Target, a PqqD family protein from Phascolarctobacterium: MQYIKYSNIDISTYGDIYVVSIGNDADGLFSVSESAAILLRKLDEVKTYDELVREILLNYNIDESIARKDLNDFLKQMIDLKIIKQF

Starting antibody Fv, with heavy (HC) and light (LC) chains each numbered sequentially: VH: EVQLVESGGGLVQPGGSLRLSCAASGFTISYYSMHWVRQAPGKGLEWVGALKMNGKKVYNSNLKSRFTISRDTSKNTVYLQMNSLRAEDTAVYYCARVGSFLLDNYFVYWGQGTLVTVSS VL: DIQMTQSPSSLSASVGDRVTITCRASESILIDVSWYQQKPGKAPKLLIYNANFLESGVPSRFSGSGSGTDFTLTISSLQPEDFATYYCKQYLSIPNTFGQGTKVEIK

Predicted complex (target, then binder):
């Protein structure tokens, strides 16, 4: 499984707030956590599922089974919101 | 399964101090942001503060100098230290966990709460 | 601080009724709103996040809508177990803030 963020998605930082914008919508769409924003920025390039798991495990002290579960939930939500494309 | 059990509530006089505990089971507390939310009797919910996964602490600005959130990972427990207590701090105090370290803006799991009563 | 104003503060309804609760933010919160249900003596339960996404295990009769400042929670056909108090919460900014609650009672 491979993933990429759509090219019309932008992530803006306002202090401690990370806002995801779709297309030319200047109002933004929703905020995300810092960890989510970092992961979404890695998805400017195509990544495999296992590469995303490795990124999480390298940067966070978290068990692999938990990282995989949380990543699955995150990817499902981002795909449903049309932020990430799966192929 | 995820469980949160608050304890340490009780009757305390104004100006006193109290430490609340939130014992977690079914997950490791350091993997998630942990929050405190309170509810005065017959009133609505009020966010108290959070301890983020990375150790960052954020507080409701009205409470920040009097309340401190901490954790003990060896006991899988989050604490709320409350100092200089006032009558308006009388409430049920809940601890809550976010859904994941990536989806951390809404509270999926809640304890049943512990009552703090501040009265002379 | 961002204020969240719920309307109505209480309502009476019959089983099977369509119920709509509104929440207005004092400034734009994008879609950063969640909805919670609370029954007497119990902790709140998450229903809706990001304005219109249903939490796992929540019945499909619950739905949310809105963006910016005006948000709604709808129960399409009220069931006996839905008599509770409902809260919205914004999470765009610190402090996170809840609405004052809407009590849904049996008519």
């Amino acid at each position: 499984m491979q993933y990429i963020k759509y090219s019309n998605i932008d992530i803006s930082t306002y202090g401690d707030i990370y806002v995801v914008s779709i297309g030319n919508d200047a109002d933004g769409l929703f905020s995300v956590s810092e960890s989510a924003a970092i992961l979404l920025r890695k998805l400017d390039e195509v990544k495999t599922y296992d590469e995303l798991v490795r990124e999480i495990l390298l940067n966070y002290n978290i068990d692999e089974s938990i990282a995989r579960k949380d990543l699955n939930d995150f990817l499902k939500q981002m795909i449903d919101l049309k932020i990430i494309k799966q192929f | 399964e995820v469980q949160l059990v608050e304890s340490g509530g009780g009757l305390v006089q104004p100006g006193g101090s109290l430490r609340l505990s939130c014992a977690a089971s079914g997950f490791t507390i350091s993997y998630y942001s942990m929050h405190w939310v309170r509810q005065a009797p017959g009133k609505g919910l009020e966010w108290v503060g959070a301890l983020k996964m990375n150790g960052k602490k954020v507080y409701n600005s009205n409470l920040k100098s009097r309340f401190t959130i901490s954790r003990d990972t060896s006991k899988n427990t989050v604490y709320l230290q409350m100092n200089s207590l006032r009558a308006e701090d009388t409430a049920v105090y809940y601890c809550a966990r976010v859904g994941s370290f990536l989806l951390d803006n809404y509270f999926v799991y809640w304890g049943q709460g512990t009552l703090v009563t501040v009265s002379s | 601080d961002i204020q969240m104003t719920q309307s109505p503060s209480s309502l009476s309804a019959s089983v099977g009724d369509r119920v709509t609760i509104t929440c207005r933010a004092s400034e734009s919160i994008l879609i950063d709103v969640s909805w919670y249900q609370q029954k007497p003596g119990k902790a709140p339960k998450l229903l809706i996040y990001n304005a219109n996404f249903l939490e796992s295990g929540v019945p499909s009769r619950f739905s949310g809508s809105g963006s910016g400042t005006d948000f709604t929670l709808t129960i399409s056909s009220l069931q006996p177990e839905d008599f509770a108090t409902y809260y919205c919460k914004q999470y765009l900014s610190i402090p996170n803030t809840f609405g004052q609650g809407t009590k849904v009672e049996i008519k």

All structures and outcomes here are computational predictions, not measurements.

In the first trial, HC N105D appears to compromise predicted binding. The asparagine grazes target S31, V32 and S33, whereas the aspartate has no lasting contact. Elsewhere, HC Y31 trades its hydrogen bond to target D63 for one to the backbone of target N61. A negative charge may be poorly accommodated beside this uncharged stretch, and the starting Fv remains the working design.

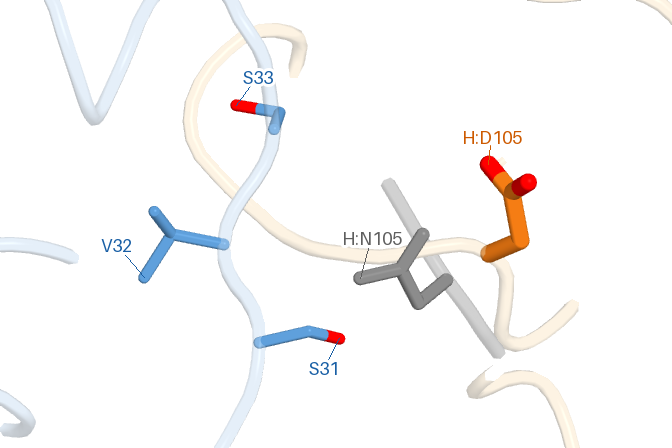
HC N105D near target S31, V32 and S33, with the old side chain gray, the new one orange and target residues blue. Dashes in these pictures mark polar contacts in a single prediction; a bond that most other predictions lack is treated as absent in the text.

As for HC Y31W, the Fv ends up binding better in the prediction. The tyrosine lies against target N61, I62, D63 and I66 and hydrogen-bonds to D63. Tryptophan still covers the last three and bonds instead to the backbone of target N61. Its broad ring and NH donor plausibly suit a patch that mixes isoleucines with polar groups. The edit is carried forward.

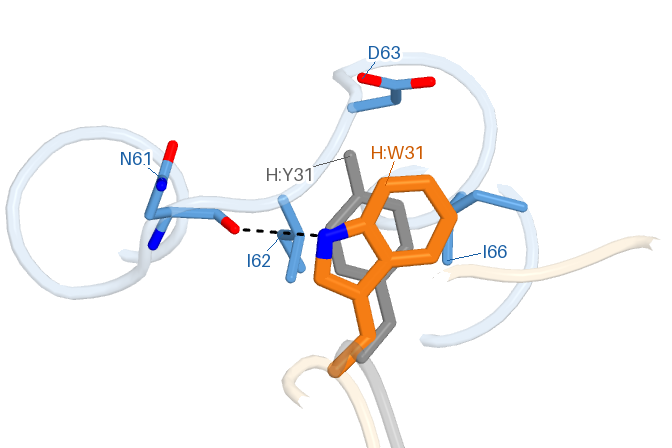
HC Y31W with target N61, I62, D63 and I66.

If LC L92K is made, the variant is expected to roughly match the working design as a binder. Leucine and lysine both only brush target I17 and S31, so there seems to be little here to gain or lose. The edit is not kept.

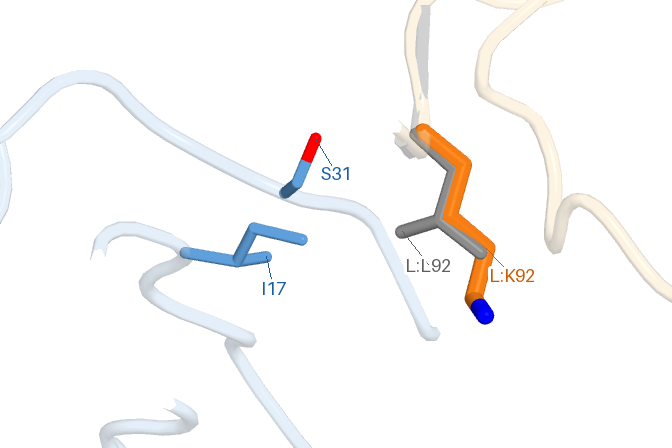
LC L92K with target I17 and S31.

With HC N105D applied again, now alongside HC W31, predicted binding is reduced. The marginal contacts with target S31 and V32 disappear. Neighboring HC D104 gains contacts with target V32 and S33, but HC L102 and L103 lose their packing against target A36 and D73, respectively. Aspartate is thus disfavored in both backgrounds, and asparagine stays.

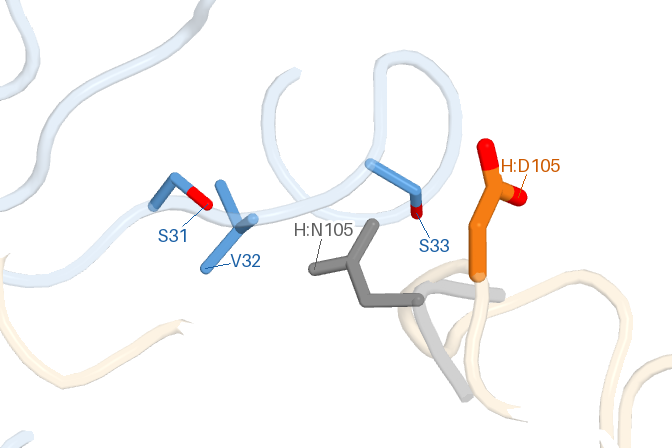
HC N105D with target S31, V32 and S33.

The HC F101I + HC L103D + HC D104N + LC D32W variant, built from the working design, is predicted to be much the weaker binder. HC I101 no longer reaches target I56 or Y60, HC D103 gives up target D73, F74 and Q77, and HC N104 loosens its contact with target S33. LC W32 exchanges hydrogen bonds to target S31 for packing against target F30 and L81. Lost nonpolar contact in CDR-H3 is a likely cost, although no edit is isolated. All four are dropped.

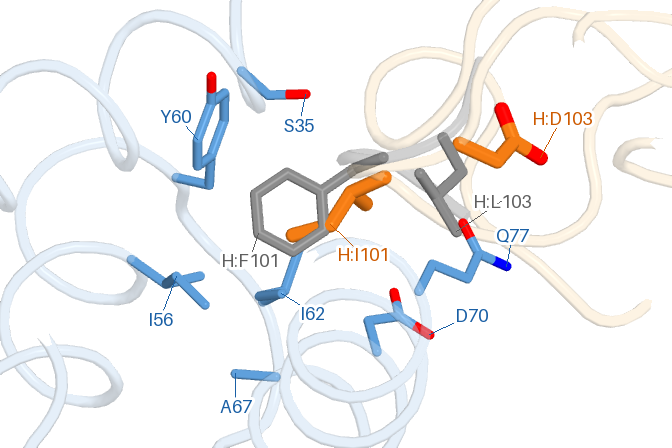
HC F101I + HC L103D with target I56, Y60, I62, D70 and Q77.

Introduced together, HC K56Y + HC D104L + HC N105V + LC L30Y are a large setback for computed binding. The salt bridge from HC K56 to target D16 disappears, and LC Y30 reaches target V19 but leaves G28 and F30. HC L104 spreads across target S31, V32 and S33, while HC V105 makes no stable contact. The new packing apparently cannot offset the losses, and the set is discarded.

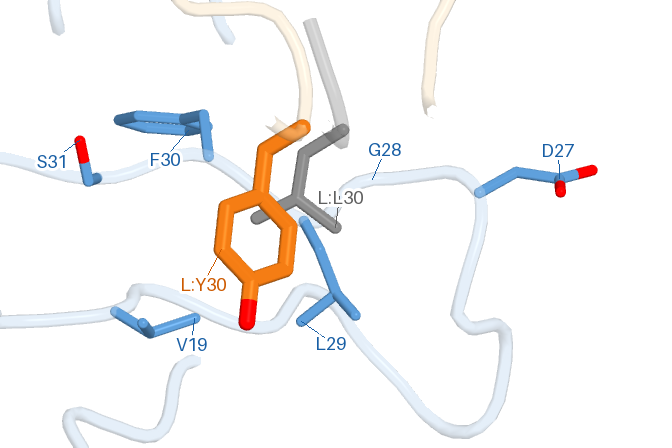
LC L30Y with target V19, G28, L29 and F30.

In the model, HC K56E + HC N105I appears to weaken binding. Glutamate replaces the salt bridge to target D16 with a close approach of two negative charges, and isoleucine loses the faint contact with target S31 and V32. Repulsion is a reasonable explanation, though its share cannot be separated from that of HC N105I. Neither edit is kept.

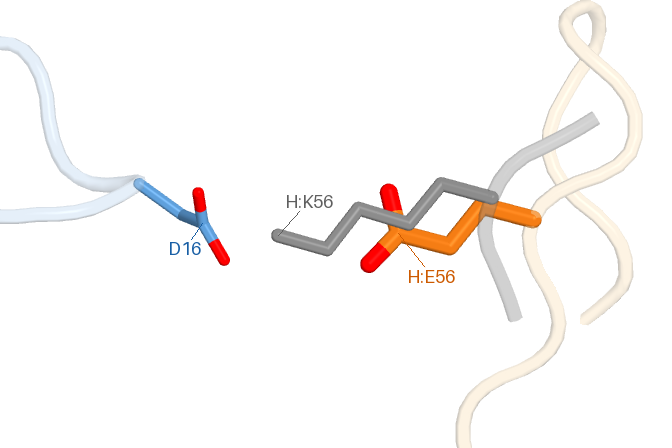
HC K56E with target D16.

As for HC S100N + HC L102N, the Fv ends up with far worse predicted binding. HC L102 sits against target S35, A36, L39, L71 and F74, a mostly nonpolar surface. Asparagine there adds hydrogen bonds to target S33 and S35 but loses both leucines, while HC N100 adds a bond to the backbone of target D70. The extra polar bonds seem not to repay the lost hydrophobic packing, and the pair is dropped.

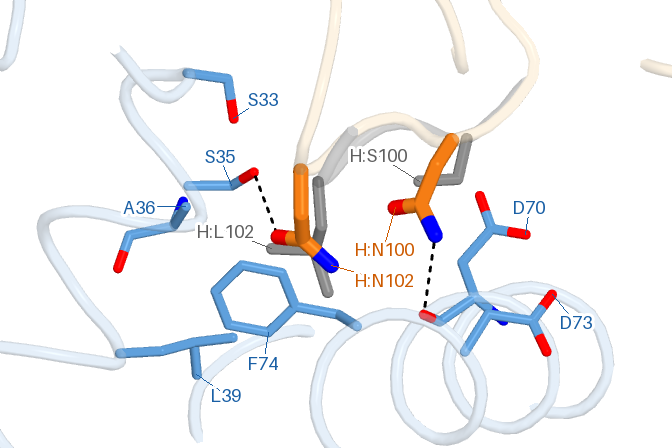
HC S100N + HC L102N with target S33, S35, L39, D70 and F74.

If HC Y32F + HC L103F + LC L30F + LC D32N goes ahead, the working design is predicted to be outperformed. HC F103 keeps target F74 and Q77 and exchanges D73 for M78. LC F30 adds target I22 to its contacts with G28, L29 and F30. LC N32 bonds to the backbone of both target L29 and S31, where aspartate bonds only to S31. HC residue 32 remains peripheral.

The larger rings may fill nonpolar surfaces more fully, outweighing losses such as the backbone bond between LC I31 and target L29. This trial cannot divide the credit, and all four edits are carried forward.

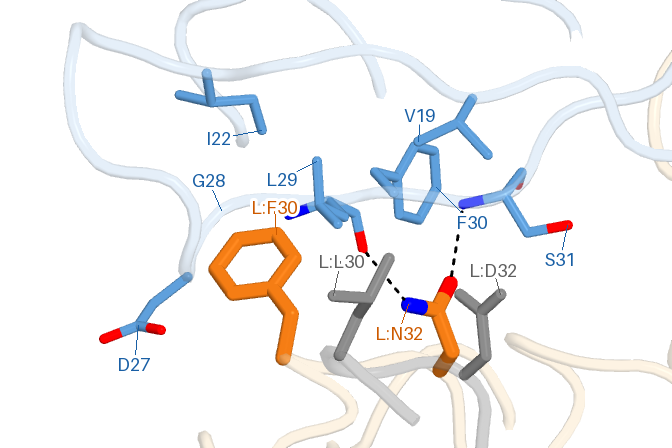
LC L30F + LC D32N with target I22, G28, L29, F30 and S31.

With HC S100R + HC Y106F applied, modelled binding is sharply reduced. Arginine retains the serine's contact with target D70 and forms a salt bridge to D73. HC F106 loses a glancing contact with target Q77, and HC F103 leaves target M78. These changes do not readily explain so large a drop, but they show that a new salt bridge is no guarantee of a gain. The pair is set aside.

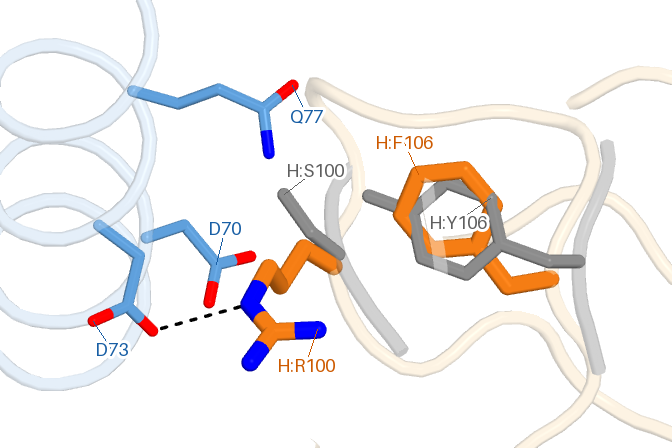
HC S100R + HC Y106F with target D70, D73 and Q77.

The HC F101Y + HC D104P variant is computed to be a far weaker binder than the working design. Tyrosine gains a hydrogen bond to the backbone of target A67 but loses Y60, and its own backbone bonds to target S33 instead of S35 and D70. Proline keeps the aspartate's contact with target S33. The added hydroxyl may shift the ring, or proline may constrain the loop; the trial cannot distinguish these. Neither is retained.

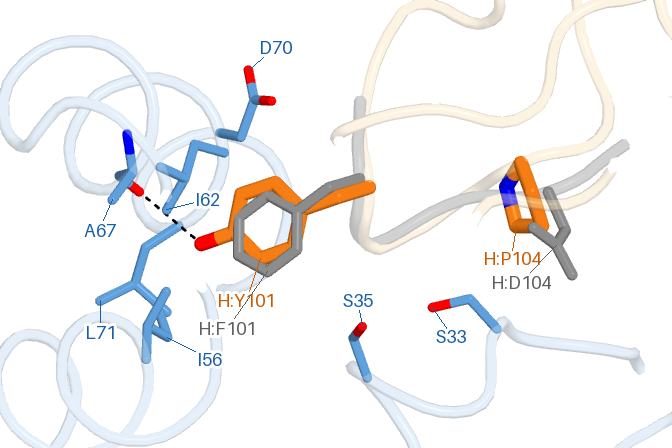
HC F101Y + HC D104P with target S33, S35, I56, A67 and D70.

Introduced alone, the reversion LC F30L is a setback for predicted binding. Leucine still meets target G28, L29 and F30 and picks up D27, but it falls short of I22. This isolates one of the four edits adopted together and suggests that the ring's reach toward target I22 is useful. Phenylalanine stays.

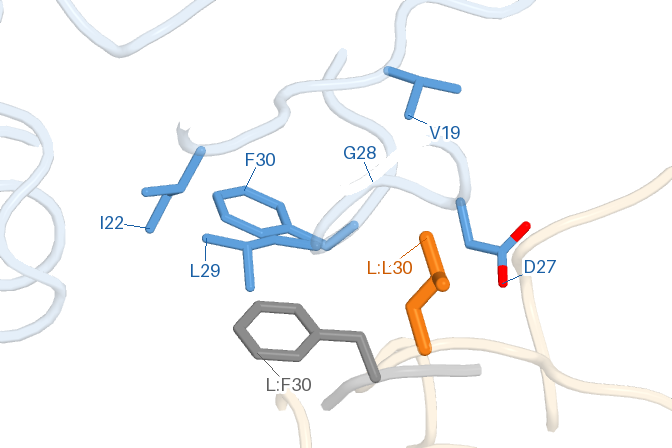
LC F30L with target I22, D27, G28, L29 and F30.

By prediction, HC M53L + LC F30L appears to compromise binding severely. Contact with target I22 is again lost, while HC L53 rests against target Y60 as methionine does. HC F103 also loses target M78, and LC N32 loses its bond to target L29. The drop exceeds that of LC F30L alone, which suggests an added cost from HC M53L. Both are rejected.

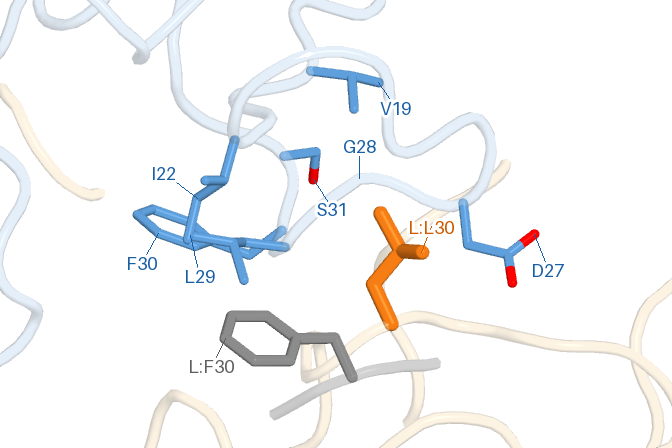
LC F30L with target I22, L29, F30 and S31.

As for HC V108T, the Fv ends up with about the same predicted binding as before. Neither side chain holds a contact with the target, which probably explains why a polar group of similar size is tolerated. The working design is unchanged.

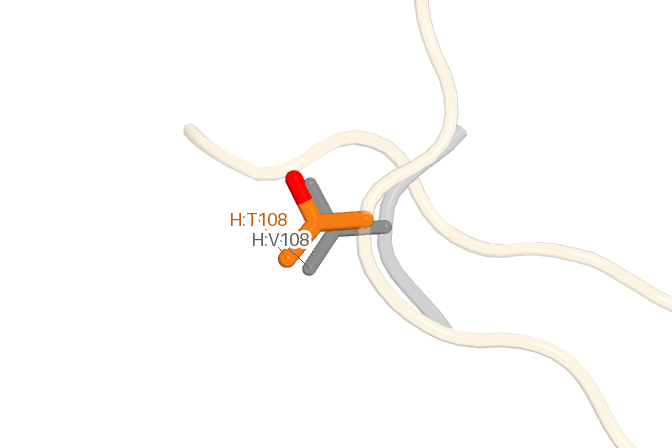
HC V108T, with no target residue near enough to show.

If HC M53L is made on its own, the working design is expected to remain the better binder. Both residues touch target Y60, while elsewhere HC W31 loses packing against target N61 and LC F53 gains target L81. The contacts give no clear cause, though flexible, unbranched methionine may fit the tyrosine ring better. Methionine is retained.

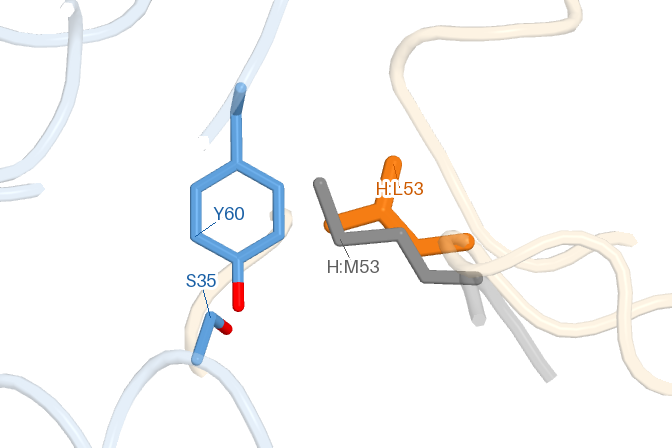
HC M53L with target S35 and Y60.

With HC N105S applied, predicted binding is essentially maintained. In the present working design the asparagine hydrogen-bonds to target S31, which serine only skims. That bond therefore seems dispensable, and the earlier penalty for aspartate more likely reflects its charge than the loss of the amide. The edit is not adopted.

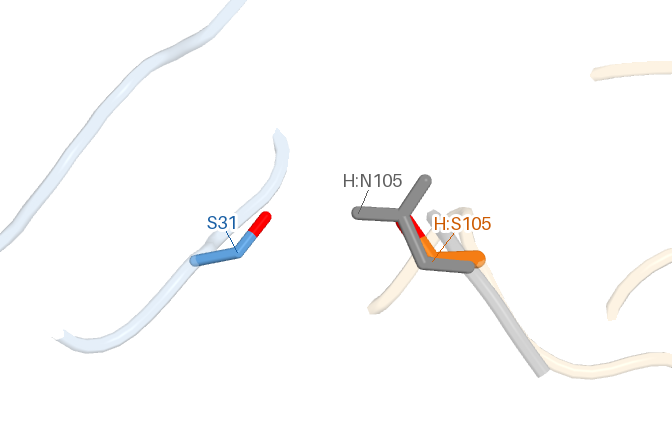
HC N105S with target S31.

The HC K52R + LC N96F variant, built from the working design, is predicted to be the stronger binder. Arginine hydrogen-bonds to the backbone of target D16, a residue the lysine scarcely reaches. LC F96 packs against target I17, where asparagine has no stable contact. LC L92 also gains target Y14, and HC L102 adds a backbone-to-backbone bond with target S33. Either edit or both may help by extending the interface around target Y14 to I17, and both are carried forward.

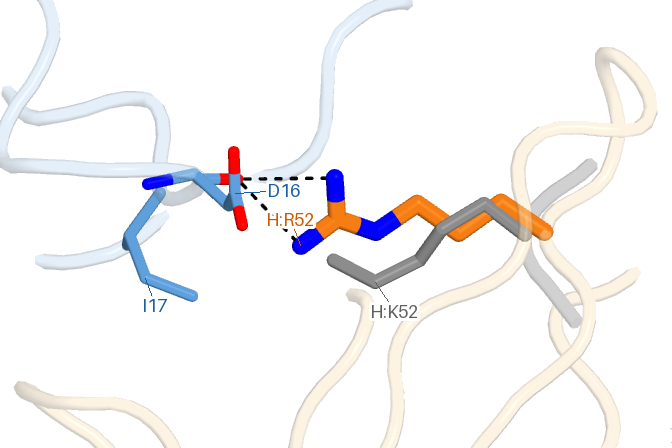
HC K52R with target D16 and I17.

Introduced into this working design, HC F101L is a major setback for computed binding. Phenylalanine packs against target S35, I56, I62 and D70, whereas leucine packs against D70 alone. The backbone bonds to target S33 and D70 persist, and one to S35 is added, so the penalty most likely comes from losing the ring's packing. The edit is discarded.

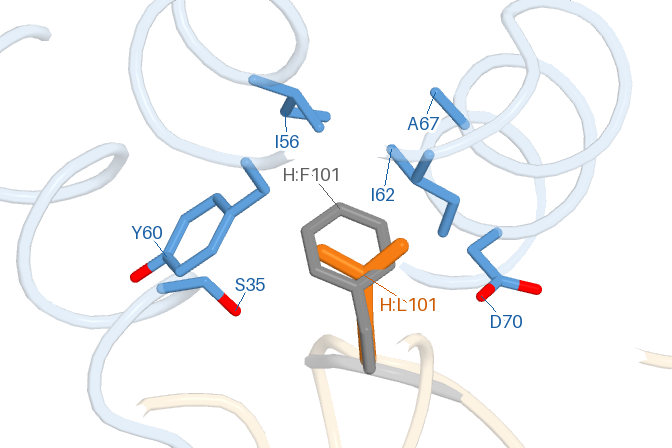
HC F101L with target S35, I56, I62 and D70.

The best design overall carries HC Y31W + HC Y32F + HC K52R + HC L103F + LC L30F + LC D32N + LC N96F and is predicted to bind far better than the starting Fv, with a confidently modelled interface.

Final sequence: VH: EVQLVESGGGLVQPGGSLRLSCAASGFTISWFSMHWVRQAPGKGLEWVGALRMNGKKVYNSNLKSRFTISRDTSKNTVYLQMNSLRAEDTAVYYCARVGSFLFDNYFVYWGQGTLVTVSS VL: DIQMTQSPSSLSASVGDRVTITCRASESIFINVSWYQQKPGKAPKLLIYNANFLESGVPSRFSGSGSGTDFTLTISSLQPEDFATYYCKQYLSIPFTFGQGTKVEIK

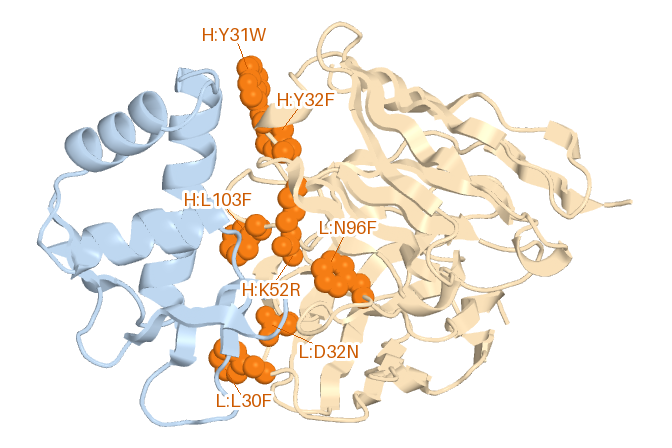
The final complex, with the target pale blue, the binder pale orange and side chains that differ from the start as orange spheres.

The predictions favor a hydrophobic CDR-H3 tip set against the target's helices and held by backbone hydrogen bonds. The clearest preference is for phenylalanine at HC 101, against target I56 and I62. Combined edits also support leucine at HC 102 and phenylalanine at HC 103, both beside target F74, with a small serine at HC 100.

Around this core, single edits favor tryptophan at HC 31 over target N61 to I66, methionine at HC 53 against target Y60, and phenylalanine at LC 30 reaching target I22. Grouped edits point to basic residues at HC 52 and 56 near target D16, an aromatic ring at LC 96 against target I17, and a neutral amide at LC 32 for the backbone of target L29 and S31.

The predictions disfavor leucine at HC 53, HC 101 or LC 30, and aspartate at HC 105. With less certainty, because other edits accompany them, they also disfavor an acid at HC 56 and polar replacements at HC 101 to 103, even those that add hydrogen bonds.